# Redesigning an antibody against Tai4, one round at a time

The target is Tai4, the type VI secretion system amidase immunity protein from Brucellaceae.

Target sequence: MSRFMLTAVVPALFLSITPASADALDTSFKLALYPYAVLKRAAVTCDKPISEYIDYKTRVMEILGKIPDANLRAADRDLEEHYESEARYDLECTDVLLDLYQQTKSSNAERSLKSLNDAVNRKLRE

Starting antibody Fv, each chain numbered sequentially from its first residue: VH: QVQLQESGPGLVEPSGTLSLTCAVSGGYINGDSSYTWVRQTPGTGLEWIGEIFYYGIANYNPSLKSRVTISVDKSKNQFSLKLSSVIAADTAAYYCARFSNSPNVEDYWGQGTLVTVSS VL: DIQMTQSPSSLSASVGDRVSITCRASQNINKYLNWYQQKPGKAPKLLINAASKRQSGVPSRVSGSGSGTDFTLTISSLQSEDFATYYCQQDLSAVATFGQGTKVEIK

A model of the two together, with the target as the first chain:
Amino acid sequence: MSRFMLTAVVPALFLSITPASADALDTSFKLALYPYAVLKRAAVTCDKPISEYIDYKTRVMEILGKIPDANLRAADRDLEEHYESEARYDLECTDVLLDLYQQTKSSNAERSLKSLNDAVNRKLRE
Amino acid sequence: QVQLQESGPGLVEPSGTLSLTCAVSGGYINGDSSYTWVRQTPGTGLEWIGEIFYYGIANYNPSLKSRVTISVDKSKNQFSLKLSSVIAADTAAYYCARFSNSPNVEDYWGQGTLVTVSS
Amino acid sequence: DIQMTQSPSSLSASVGDRVSITCRASQNINKYLNWYQQKPGKAPKLLINAASKRQSGVPSRVSGSGSGTDFTLTISSLQSEDFATYYCQQDLSAVATFGQGTKVEIK
């Protein structure tokens, strides 16, 4: 699996610095890469709607965009590189991929977006 | 194929606002790409001004951030640049471009348009 | 901002020569270095992405190498169509920055 390139930077505050907030943001973004890859793989390999992975990426980017000076180009690059690493061996639409797709649509995508949004909001309160 | 074309006034008075539009044809503004402005002068070479994504979030060069706005109009399939309070140093060729991190999506550039800041 | 320094500023060469252009970043940019070619009156054209990935239609005589802070564009046997100005660009950070350019002229 490709190494994640997005680096979370915790601003130095004169009262406190919380590495847990930076770790939570990095972790939740890395986890958010997986639903993107599944939705795009399903679109490319199983003819599922293209709008699903575009809308998901849009939601990720809107959440990250709350952070002042966020590097959205790096986040976009990480999403695409993760998709490429996962899609490398997709030869045909399999039942395994369709099952991942259904799990992603029904729960994993929204769960990941909520986790990411919560981590970003926590960082902004610091 | 996708084509980009800059348009706007070629002459702007000092302290005025430089306003350019990039019309996209042969394809739609979409979420797989970013839409970028770059300028070029003989003295400074190529300078990245900023980029905007399909959903309207932009990143700007910090040296220009206080004076620059990039926006997208999805209904017209266009994105634009406004640079306020212009000075002589803002005289440049301005390019619009579309870039993508997807490995099979090609980059596209406009032909560029010269904007002169003069009294 | 990440500063990009190209060397040389210009060079003169003959058809058939091997030429190399270097680009140094002020901090580690991993592999996120692009090479552009620009001819007079034209927009820049991407040649190399991610330090070494040749773009479609770019001849095999054009290659890129390096990682971290030091990068090289090499043209193994210069052709008449290679006389142009070359720019490196980093796109690791939120603010992409270009080198100052290297003009390759016919001797």
């Amino acid at each position: 699996m490709s190494r994640f390139m997005l680096t979370a930077v915790v601003p130095a505050l004169f009262l406190s610095i919380t590495p847990a907030s930076a770790d939570a943001l990095d972790t939740s973004f890395k986890l958010a890469l997986y639903p993107y890859a599944v939705l795009k793989r399903a679109a490319v390999t199983c003819d599922k709607p293209i709008s699903e992975y575009i809308d998901y990426k849009t939601r990720v980017m809107e959440i990250l965009g709350k952070i002042p000076d966020a590097n959205l180009r790096a986040a976009d690059r990480d999403l695409e590189e993760h998709y490429e690493s996962e899609a490398r061996y997709d030869l045909e639409c399999t039942d395994v991929l369709l099952d991942l797709y259904q799990q992603t649509k029904s729960s994993n995508a929204e769960r990941s977006l909520k986790s990411l949004n919560d981590a970003v909001n926590r960082k902004l309160r610091e | 194929q996708v084509q980009l074309q800059e348009s706007g006034p070629g002459l702007v008075e000092p302290s005025g606002t430089l306003s350019l539009t990039c019309a996209v044809s042969g394809g739609y503004i979409n979420g797989d790409s970013s839409y970028t402005w770059v300028r070029q002068t003989p003295g400074t070479g190529l300078e990245w001004i900023g980029e905007i994504f399909y959903y309207g979030i932009a990143n700007y060069n910090p040296s220009l951030k206080s004076r620059v706005t990039i926006s997208v109009d999805k209904s017209k399939n266009q994105f634009s640049l406004k640079l306020s309070s212009v000075i002589a140093a803002d005289t440049a060729a301005y390019y619009c471009a579309r870039f993508s991190n997807s490995p099979n999506v090609e980059d596209y550039w406009g032909q560029g348009t010269l904007v002169t800041v003069s009294s | 901002d990440i500063q990009m320094t190209q060397s040389p500023s210009s060079l003169s060469a003959s058809v058939g020569d091997r030429v190399s252009i270097t680009c140094r970043a002020s901090q580690n940019i991993n592999k996120y270095l692009n090479w552009y070619q620009q001819k007079p009156g034209k927009a820049p054209k991407l040649l190399i992405n991610a330090a070494s990935k040749r773009q479609s239609g770019v001849p095999s005589r054009v290659s890129g190498s390096g990682s971290g802070t030091d990068f090289t564009l090499t043209i193994s046997s210069l052709q008449s169509e290679d006389f142009a100005t070359y720019y490196c660009q980093q796109d690791l950070s939120a603010v992409a920055t270009f080198g100052q350019g290297t003009k390759v002229e016919i001797k």

Every structure and every binding outcome below is computed; none of it has been measured in an experiment.

## Heavy-chain S102F + light-chain Y32F

The S102F + Y32F variant is predicted to lose a great deal of affinity, so the starting design stays the template. Heavy-chain Ser102, in CDR-H3, sits at the edge of contact with the target's Lys40, Glu80 and Glu84. Light-chain Tyr32, in CDR-L1, lies against the target's Arg77. With both changed, the model no longer settles on a reliable complex, so there are no new contacts to compare. One possible reason is that a large, greasy phenylalanine at 102 suits such charged surroundings poorly.

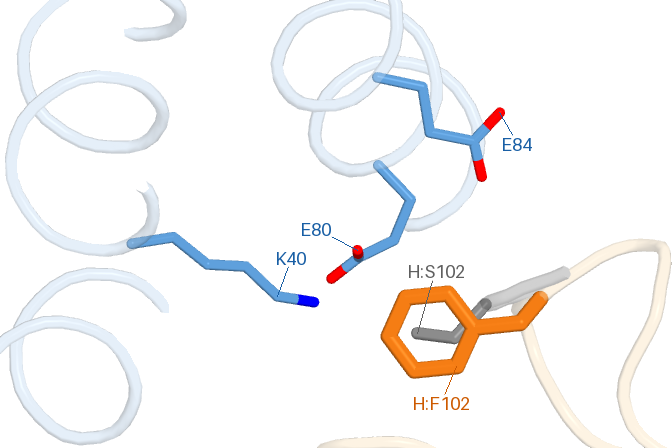
Heavy-chain S102F laid onto the earlier design's pose, with the old side chain in gray, the new one in orange and the target's Lys40, Glu80 and Glu84 in blue. In every panel, a dashed line is a polar contact in that particular model; the text counts only contacts that most of the models share.

## Heavy-chain S34I + heavy-chain N59Q + light-chain A94V

Mutant: S34I + N59Q + A94V; predicted classification: affinity-enhancing. All three become part of the template. In CDR-H1, Ser34 had no lasting contact, while Ile34 rests against the target's Arg73. In CDR-H2, Asn59 grazed Ala70, Leu72 and Arg73, and Gln59 grazes only Ala70. In CDR-L3, Val94 keeps what Ala94 had: contact with Asn71 and a hydrogen bond from its own backbone to Arg73. The larger nonpolar side chains at 34 and 94 may fill the interface better, but the trio can't be separated.

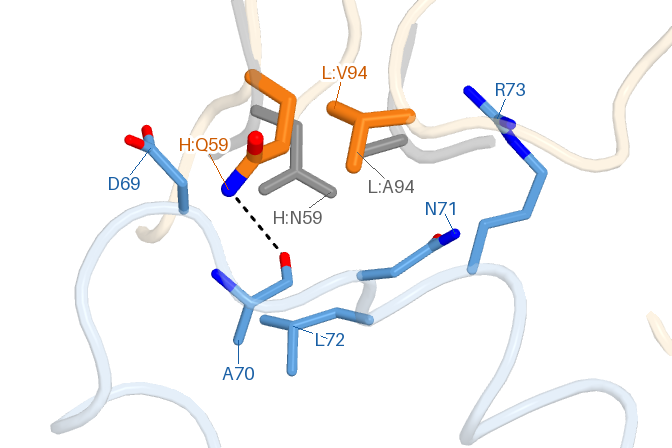
Light-chain A94V and heavy-chain N59Q beside the target's Asp69, Ala70, Asn71, Leu72 and Arg73.

## Light-chain K31I + light-chain Y32W + light-chain K53R

Note on K31I + Y32W + K53R: predicted binding goes down, and the template is unchanged. Positions 31 (CDR-L1) and 53 (CDR-L2) have no steady target contact before or after. Trp32 keeps Tyr32's contact with the target's Arg77 and adds Glu81. On paper that is a gain, so the contacts don't explain the result.

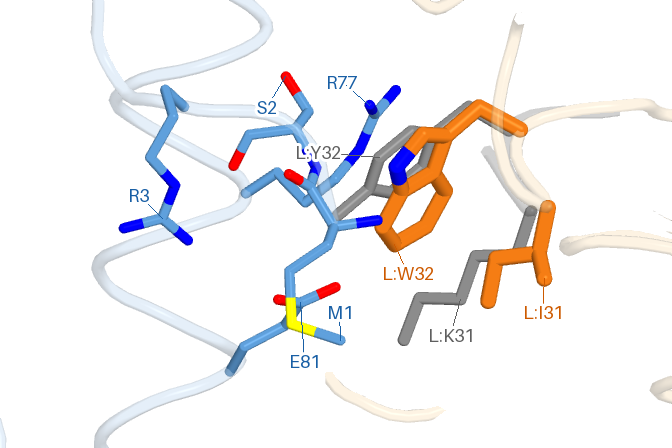
Light-chain Y32W and K31I near the target's Met1, Ser2, Arg3, Arg77 and Glu81.

## Heavy-chain Y55F

When Y55F is introduced, the complex with the target is predicted to be tighter, and Phe55 joins the template. This CDR-H2 residue touched the target's Thr58, Met61 and Glu62 as tyrosine. As phenylalanine it keeps Met61 and Glu62, and swaps Thr58 for Leu72. Light-chain Tyr32 also gains a hydrogen bond to Glu81. This is a lone substitution, so the credit is its own. Losing the polar hydroxyl probably suits a neighborhood that includes Met61 and Leu72.

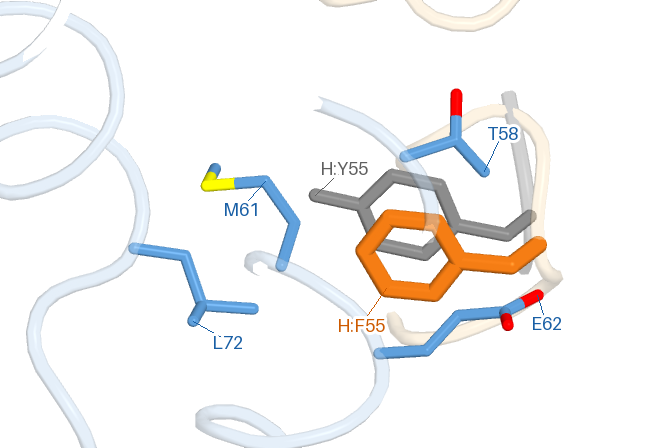
Heavy-chain Y55F among the target's Thr58, Met61, Glu62 and Leu72.

## Heavy-chain G31S

The G31S variant is predicted to lose affinity, and glycine stays in the template. Gly31, in CDR-H1, only skims the target's Ile54, Lys57 and Thr58. Ser31 makes a backbone hydrogen bond to Lys57, but there are losses elsewhere: heavy-chain Asp32 comes away from Ile54, and light-chain Tyr32 gives up its hydrogen bond to Glu81. Those losses may outweigh the local gain.

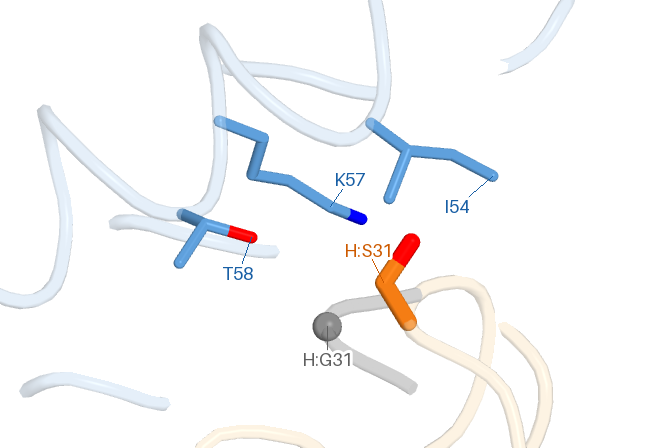
Heavy-chain G31S next to the target's Ile54, Lys57 and Thr58.

## Heavy-chain G31Y + heavy-chain I57V

Mutant: G31Y + I57V; predicted classification: affinity-reducing. The template stands. Tyr31 presses against the target's Tyr53, Ile54 and Lys57, far more than glycine managed. Meanwhile its neighbor Asp32 loses its salt bridge with Lys57. In CDR-H2, Val57 keeps Ile57's contact with Leu72 but loses Gly65. The bulk of tyrosine may cost the pair a favorable charge contact, though the smaller valine could also contribute.

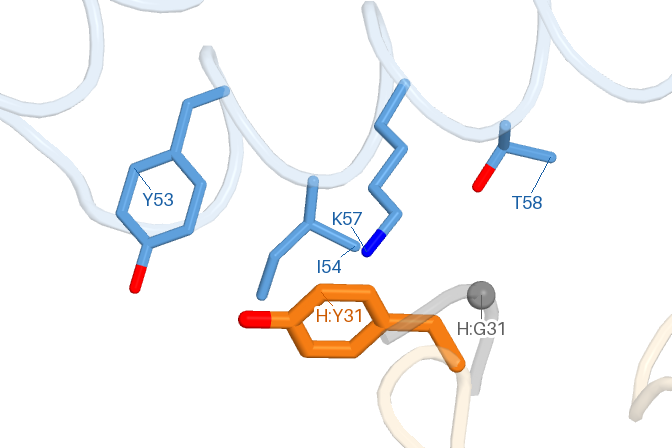
Heavy-chain G31Y with the target's Tyr53, Ile54, Lys57 and Thr58.

## Heavy-chain E51Y + heavy-chain F55M + light-chain Y32R

Note on E51Y + F55M + Y32R: binding is predicted to go down, so none of the three is kept. In CDR-H2, Glu51 forms a salt bridge with the target's Arg73, and Tyr51 merely touches it. Met55 keeps Met61 and Glu62 but trades Leu72 for Thr58. Light-chain Arg32 gains a salt bridge with Glu81 while sitting close to Arg77, another positive charge. The likeliest common thread is poorer charge pairing, but the three effects can't be told apart.

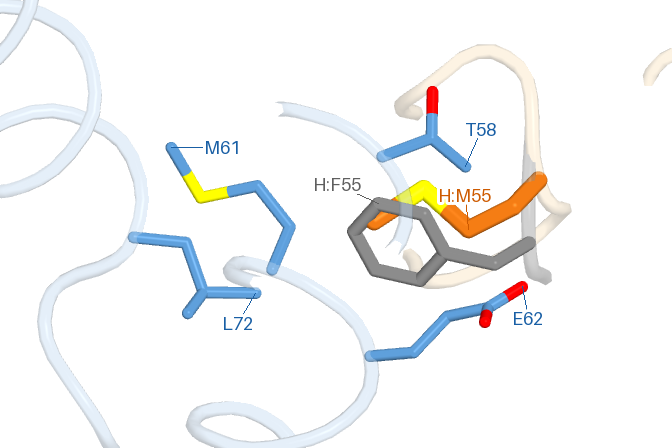
Heavy-chain F55M beside the target's Thr58, Met61, Glu62 and Leu72.

## Heavy-chain D32E + heavy-chain N101S

When D32E + N101S is introduced, the modelled complex is tighter, and both substitutions enter the template. In CDR-H1, Asp32 paired with the target's Lys57 and touched Ile54. Glu32 pairs with Lys40 instead, hydrogen-bonds to Tyr53 and still touches Ile54, despite sitting near the like-charged Glu80. In CDR-H3, Ser101 preserves Asn101's hydrogen bond to Asp76 and contact with Glu80. The longer acid's reach to Lys40 plausibly helps, but the pair was only tested together.

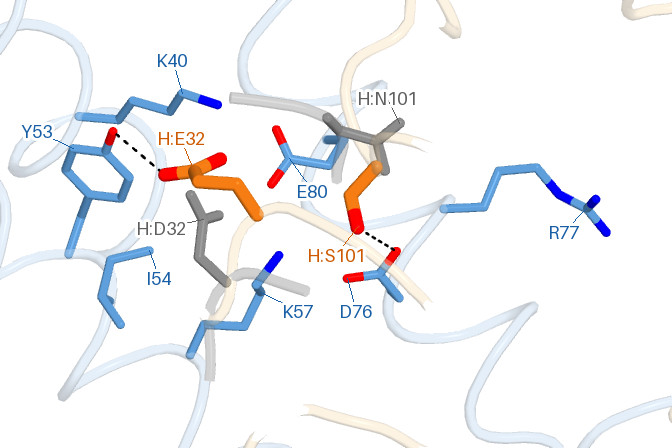
Heavy-chain D32E and N101S with the target's Lys40, Tyr53, Ile54, Lys57, Asp76, Arg77 and Glu80.

## Heavy-chain S101A + light-chain Y32E

The S101A + Y32E variant is predicted to lose affinity, leaving the template as it was. Ala101 still touches the target's Asp76 and Glu80 but can't make serine's side-chain hydrogen bond to Asp76. Light-chain Glu32 leaves Arg77 and forms a salt bridge with Arg3 instead. Heavy-chain Lys65, in the framework, also loses its salt bridge with Asp69. The missing hydrogen bond is one plausible cost among several.

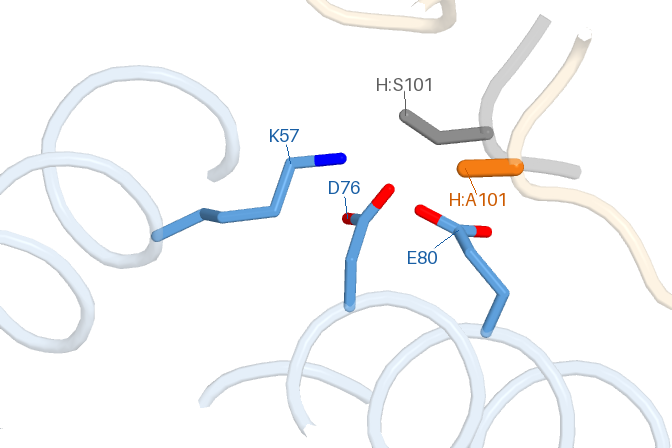
Heavy-chain S101A near the target's Lys57, Asp76 and Glu80.

## Heavy-chain G31S + heavy-chain S101V + light-chain S93A

Mutant: G31S + S101V + S93A; predicted classification: affinity-reducing. The template holds. Ser31 keeps glycine's backbone hydrogen bond to the target's Lys57, and light-chain Ala93, in CDR-L3, keeps serine's backbone hydrogen bond to Arg73. The clearest local change is Val101, which touches Asp76, Arg77 and Glu80 but loses the hydrogen bond to Asp76. A nonpolar side chain is probably a poor match for these charged neighbors.

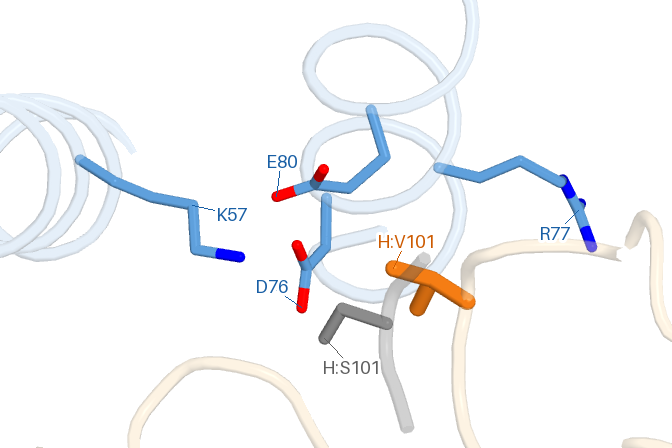
Heavy-chain S101V among the target's Lys57, Asp76, Arg77 and Glu80.

## Heavy-chain G31K + heavy-chain Y54H

Note on G31K + Y54H: predicted binding stays about where it was, and the template is not replaced. Lys31 touches the target's Ile54 but gives up glycine's backbone hydrogen bond to Lys57. In CDR-H2, Tyr54 only grazed Thr58, whereas His54 makes a hydrogen bond to it. Gains and losses may roughly cancel.

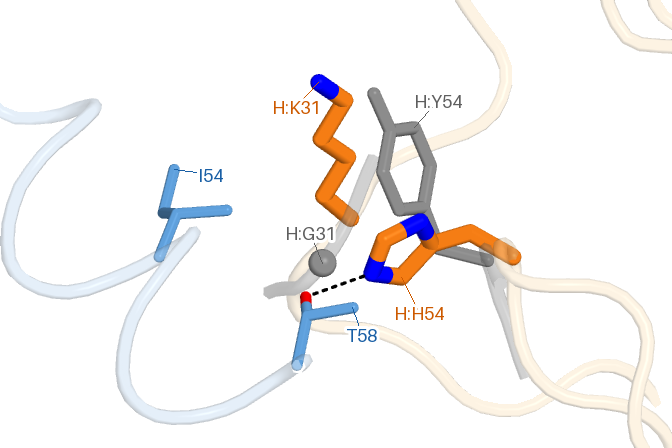
Heavy-chain G31K and Y54H beside the target's Ile54 and Thr58.

## Heavy-chain Q59Y + heavy-chain P103R

When Q59Y + P103R is introduced, the complex is predicted to be much weaker, and the template stays. Gln59's side chain hydrogen-bonds to the backbone of the target's Leu72; Tyr59 bonds to the backbone of Ala70 instead. In CDR-H3, Pro103 touches Glu80, Glu81 and Glu84, while Arg103 keeps only Glu84, now through a salt bridge. Heavy-chain Glu32 also loses its salt bridge with Lys40. That distant loss may outweigh the new charge pair, but the contacts alone hardly account for so large a drop.

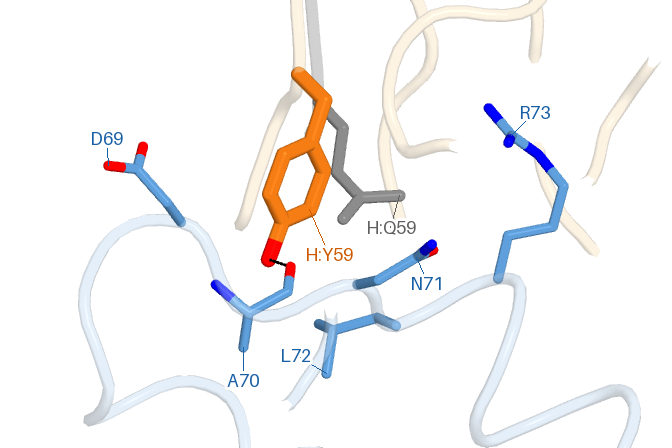
Heavy-chain Q59Y with the target's Asp69, Ala70, Asn71, Leu72 and Arg73.

## Heavy-chain E32R + light-chain Y32V + light-chain L92I

The E32R + Y32V + L92I variant is predicted to lose a great deal of affinity, and the template is untouched. Heavy-chain Arg32 keeps only the contact with the target's Ile54, without the salt bridge to Lys40 or the hydrogen bond to Tyr53. Light-chain Val32 just grazes Arg77. In CDR-L3, Ile92 keeps leucine's backbone hydrogen bond to Asn71 but loses Ala12. Reversing the charge near Lys40 is a likely contributor, though not an isolated one.

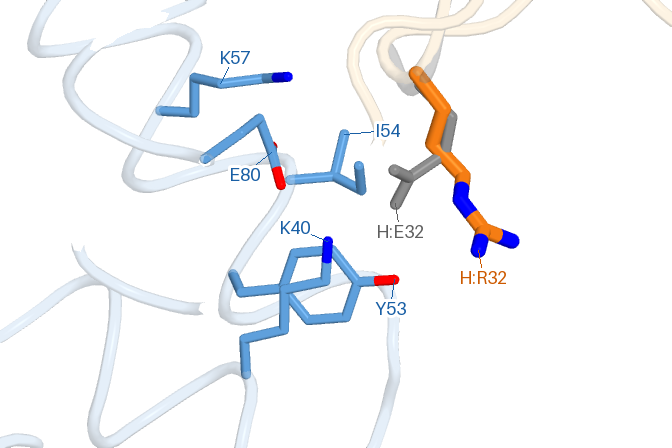
Heavy-chain E32R near the target's Lys40, Tyr53, Ile54, Lys57 and Glu80.

## Heavy-chain S101Y + light-chain N30Q + light-chain V94Y

Mutant: S101Y + N30Q + V94Y; predicted classification: affinity-reducing. The template stays. Heavy-chain Tyr101 touches the target's Arg77 and Glu80 but loses the hydrogen bond to Asp76. Light-chain Tyr94 keeps valine's contacts and adds a hydrogen bond to Asp69, while heavy-chain Lys65 loses its salt bridge with that same Asp69. Light-chain position 30, in CDR-L1, has no steady contact either way. The new bond may simply not repay the lost ones.

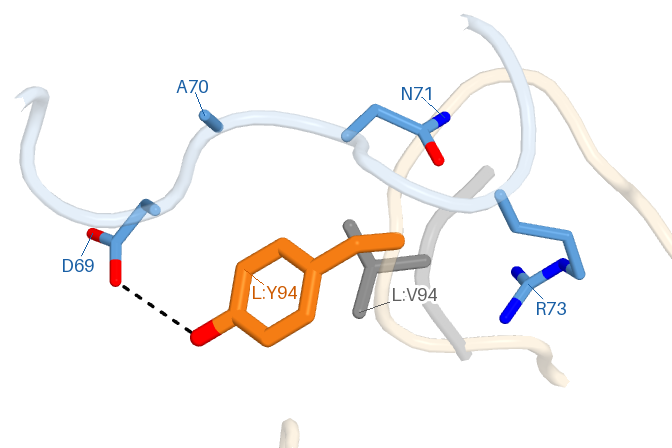
Light-chain V94Y beside the target's Asp69, Ala70, Asn71 and Arg73.

## Heavy-chain G31S + heavy-chain I57L

Note on G31S + I57L: binding is predicted to go up, and both substitutions join the template. Ser31 keeps the backbone hydrogen bond to the target's Lys57 and adds contact with Ile54. Leu57 keeps Leu72 and adds Met61. Ser102 also gains a hydrogen bond to Glu81. Leucine's differently shaped nonpolar side chain may suit this greasy patch. G31S fell short alone in an earlier template, so its share here is unclear.

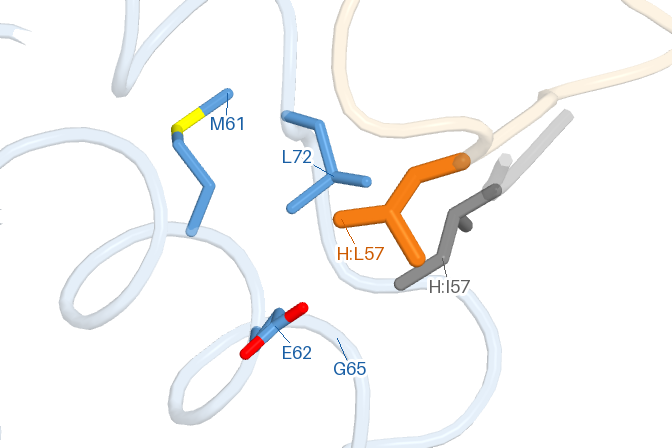
Heavy-chain I57L among the target's Met61, Glu62, Gly65 and Leu72.

## Heavy-chain S31N + heavy-chain F53L + light-chain N30A

When S31N + F53L + N30A is introduced, the complex is predicted to be much weaker, so the template is kept. Asn31's side chain hydrogen-bonds to the target's Thr58 and the backbone of Ile54, but the backbone bond to Lys57 disappears. In CDR-H2, Leu53 keeps Phe53's contacts with Met61 and Leu72 and loses Asp76. Light-chain position 30 again touches nothing steadily. The whole binding pose moves and Glu32 loses its salt bridge with Lys40, which may matter more than any local swap.

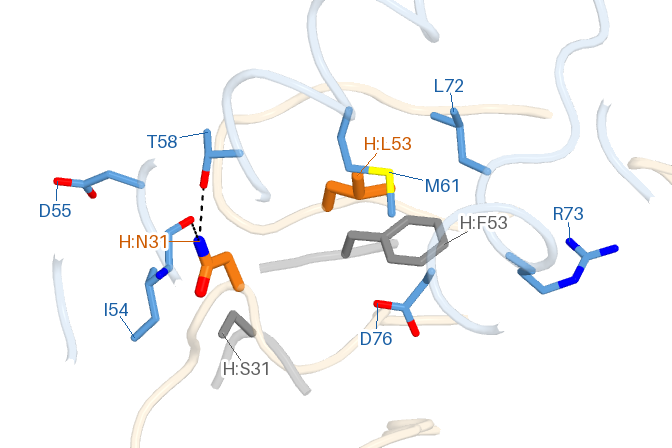
Heavy-chain S31N and F53L with the target's Ile54, Asp55, Thr58, Met61, Leu72, Arg73 and Asp76.

## Heavy-chain S101T + light-chain Y32H

The S101T + Y32H variant is predicted to lose a great deal of affinity, and the template stands. Heavy-chain Thr101 keeps the hydrogen bond to the target's Asp76 but loses contact with Glu80. Light-chain His32 leaves Arg77 and only brushes Val9. The pose shifts again, and Ser102 loses Glu81. Losing tyrosine's contact with Arg77 may contribute, but the pair can't be split.

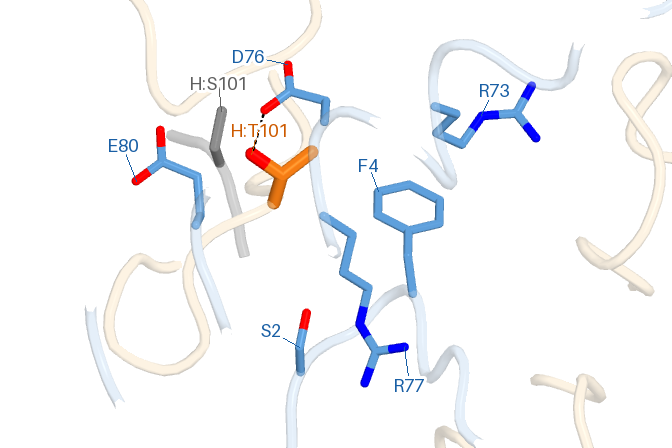
Heavy-chain S101T near the target's Ser2, Phe4, Arg73, Asp76, Arg77 and Glu80.

## The final design

The best design overall is the template from G31S + I57L, predicted to bind far better than the start. It carries heavy-chain G31S, D32E, S34I, Y55F, I57L, N59Q and N101S, plus light-chain A94V.

Final design: VH: QVQLQESGPGLVEPSGTLSLTCAVSGGYINSESIYTWVRQTPGTGLEWIGEIFYFGLAQYNPSLKSRVTISVDKSKNQFSLKLSSVIAADTAAYYCARFSSSPNVEDYWGQGTLVTVSS VL: DIQMTQSPSSLSASVGDRVSITCRASQNINKYLNWYQQKPGKAPKLLINAASKRQSGVPSRVSGSGSGTDFTLTISSLQSEDFATYYCQQDLSVVATFGQGTKVEIK

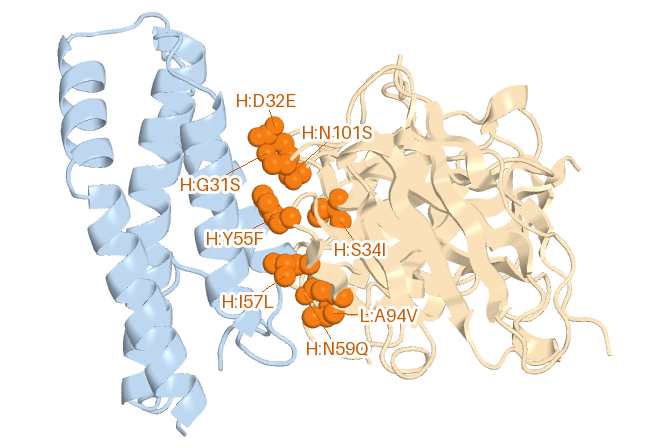
The whole final complex, with the target in pale blue, the binder in pale orange and the side chains that differ from the start as orange spheres.

## What this target wants from a binder

The predictions favor a nonpolar CDR-H2 against the target's Met61 and Leu72. Phe55 has the firmest support, having beaten tyrosine on its own. Leu57 and Phe53 fit the same picture, though their alternatives were only tried in combinations.

Around that patch, they favor matched charges: an acid at heavy-chain 32 for Lys40, Glu51 for Arg73 and Lys65 for Asp69. Glutamate at 32 looks better than aspartate, and arginine there came with a large loss, always with other substitutions present.

At heavy-chain 101, a small polar serine is favored. Alanine, valine, tyrosine and threonine all appeared in weaker designs, and threonine kept the hydrogen bond to Asp76, so that bond alone is not enough. Gln59 is favored over tyrosine, with the same caveat about company. Position 31 depends on context: serine fell short twice and then succeeded alongside Leu57.

On the light chain, the predictions favor keeping Tyr32 against Arg77. Phenylalanine, tryptophan, arginine, glutamate, valine and histidine all featured in weaker designs, though never alone. CDR-L3 holds Asn71, Arg73 and Arg77 largely through its backbone, so its loop shape probably matters as much as its side chains.

What to avoid, on these predictions, is positive charge facing Lys40, bulky greasy groups among the acidic residues near Glu80, and any new contact that costs an established salt bridge.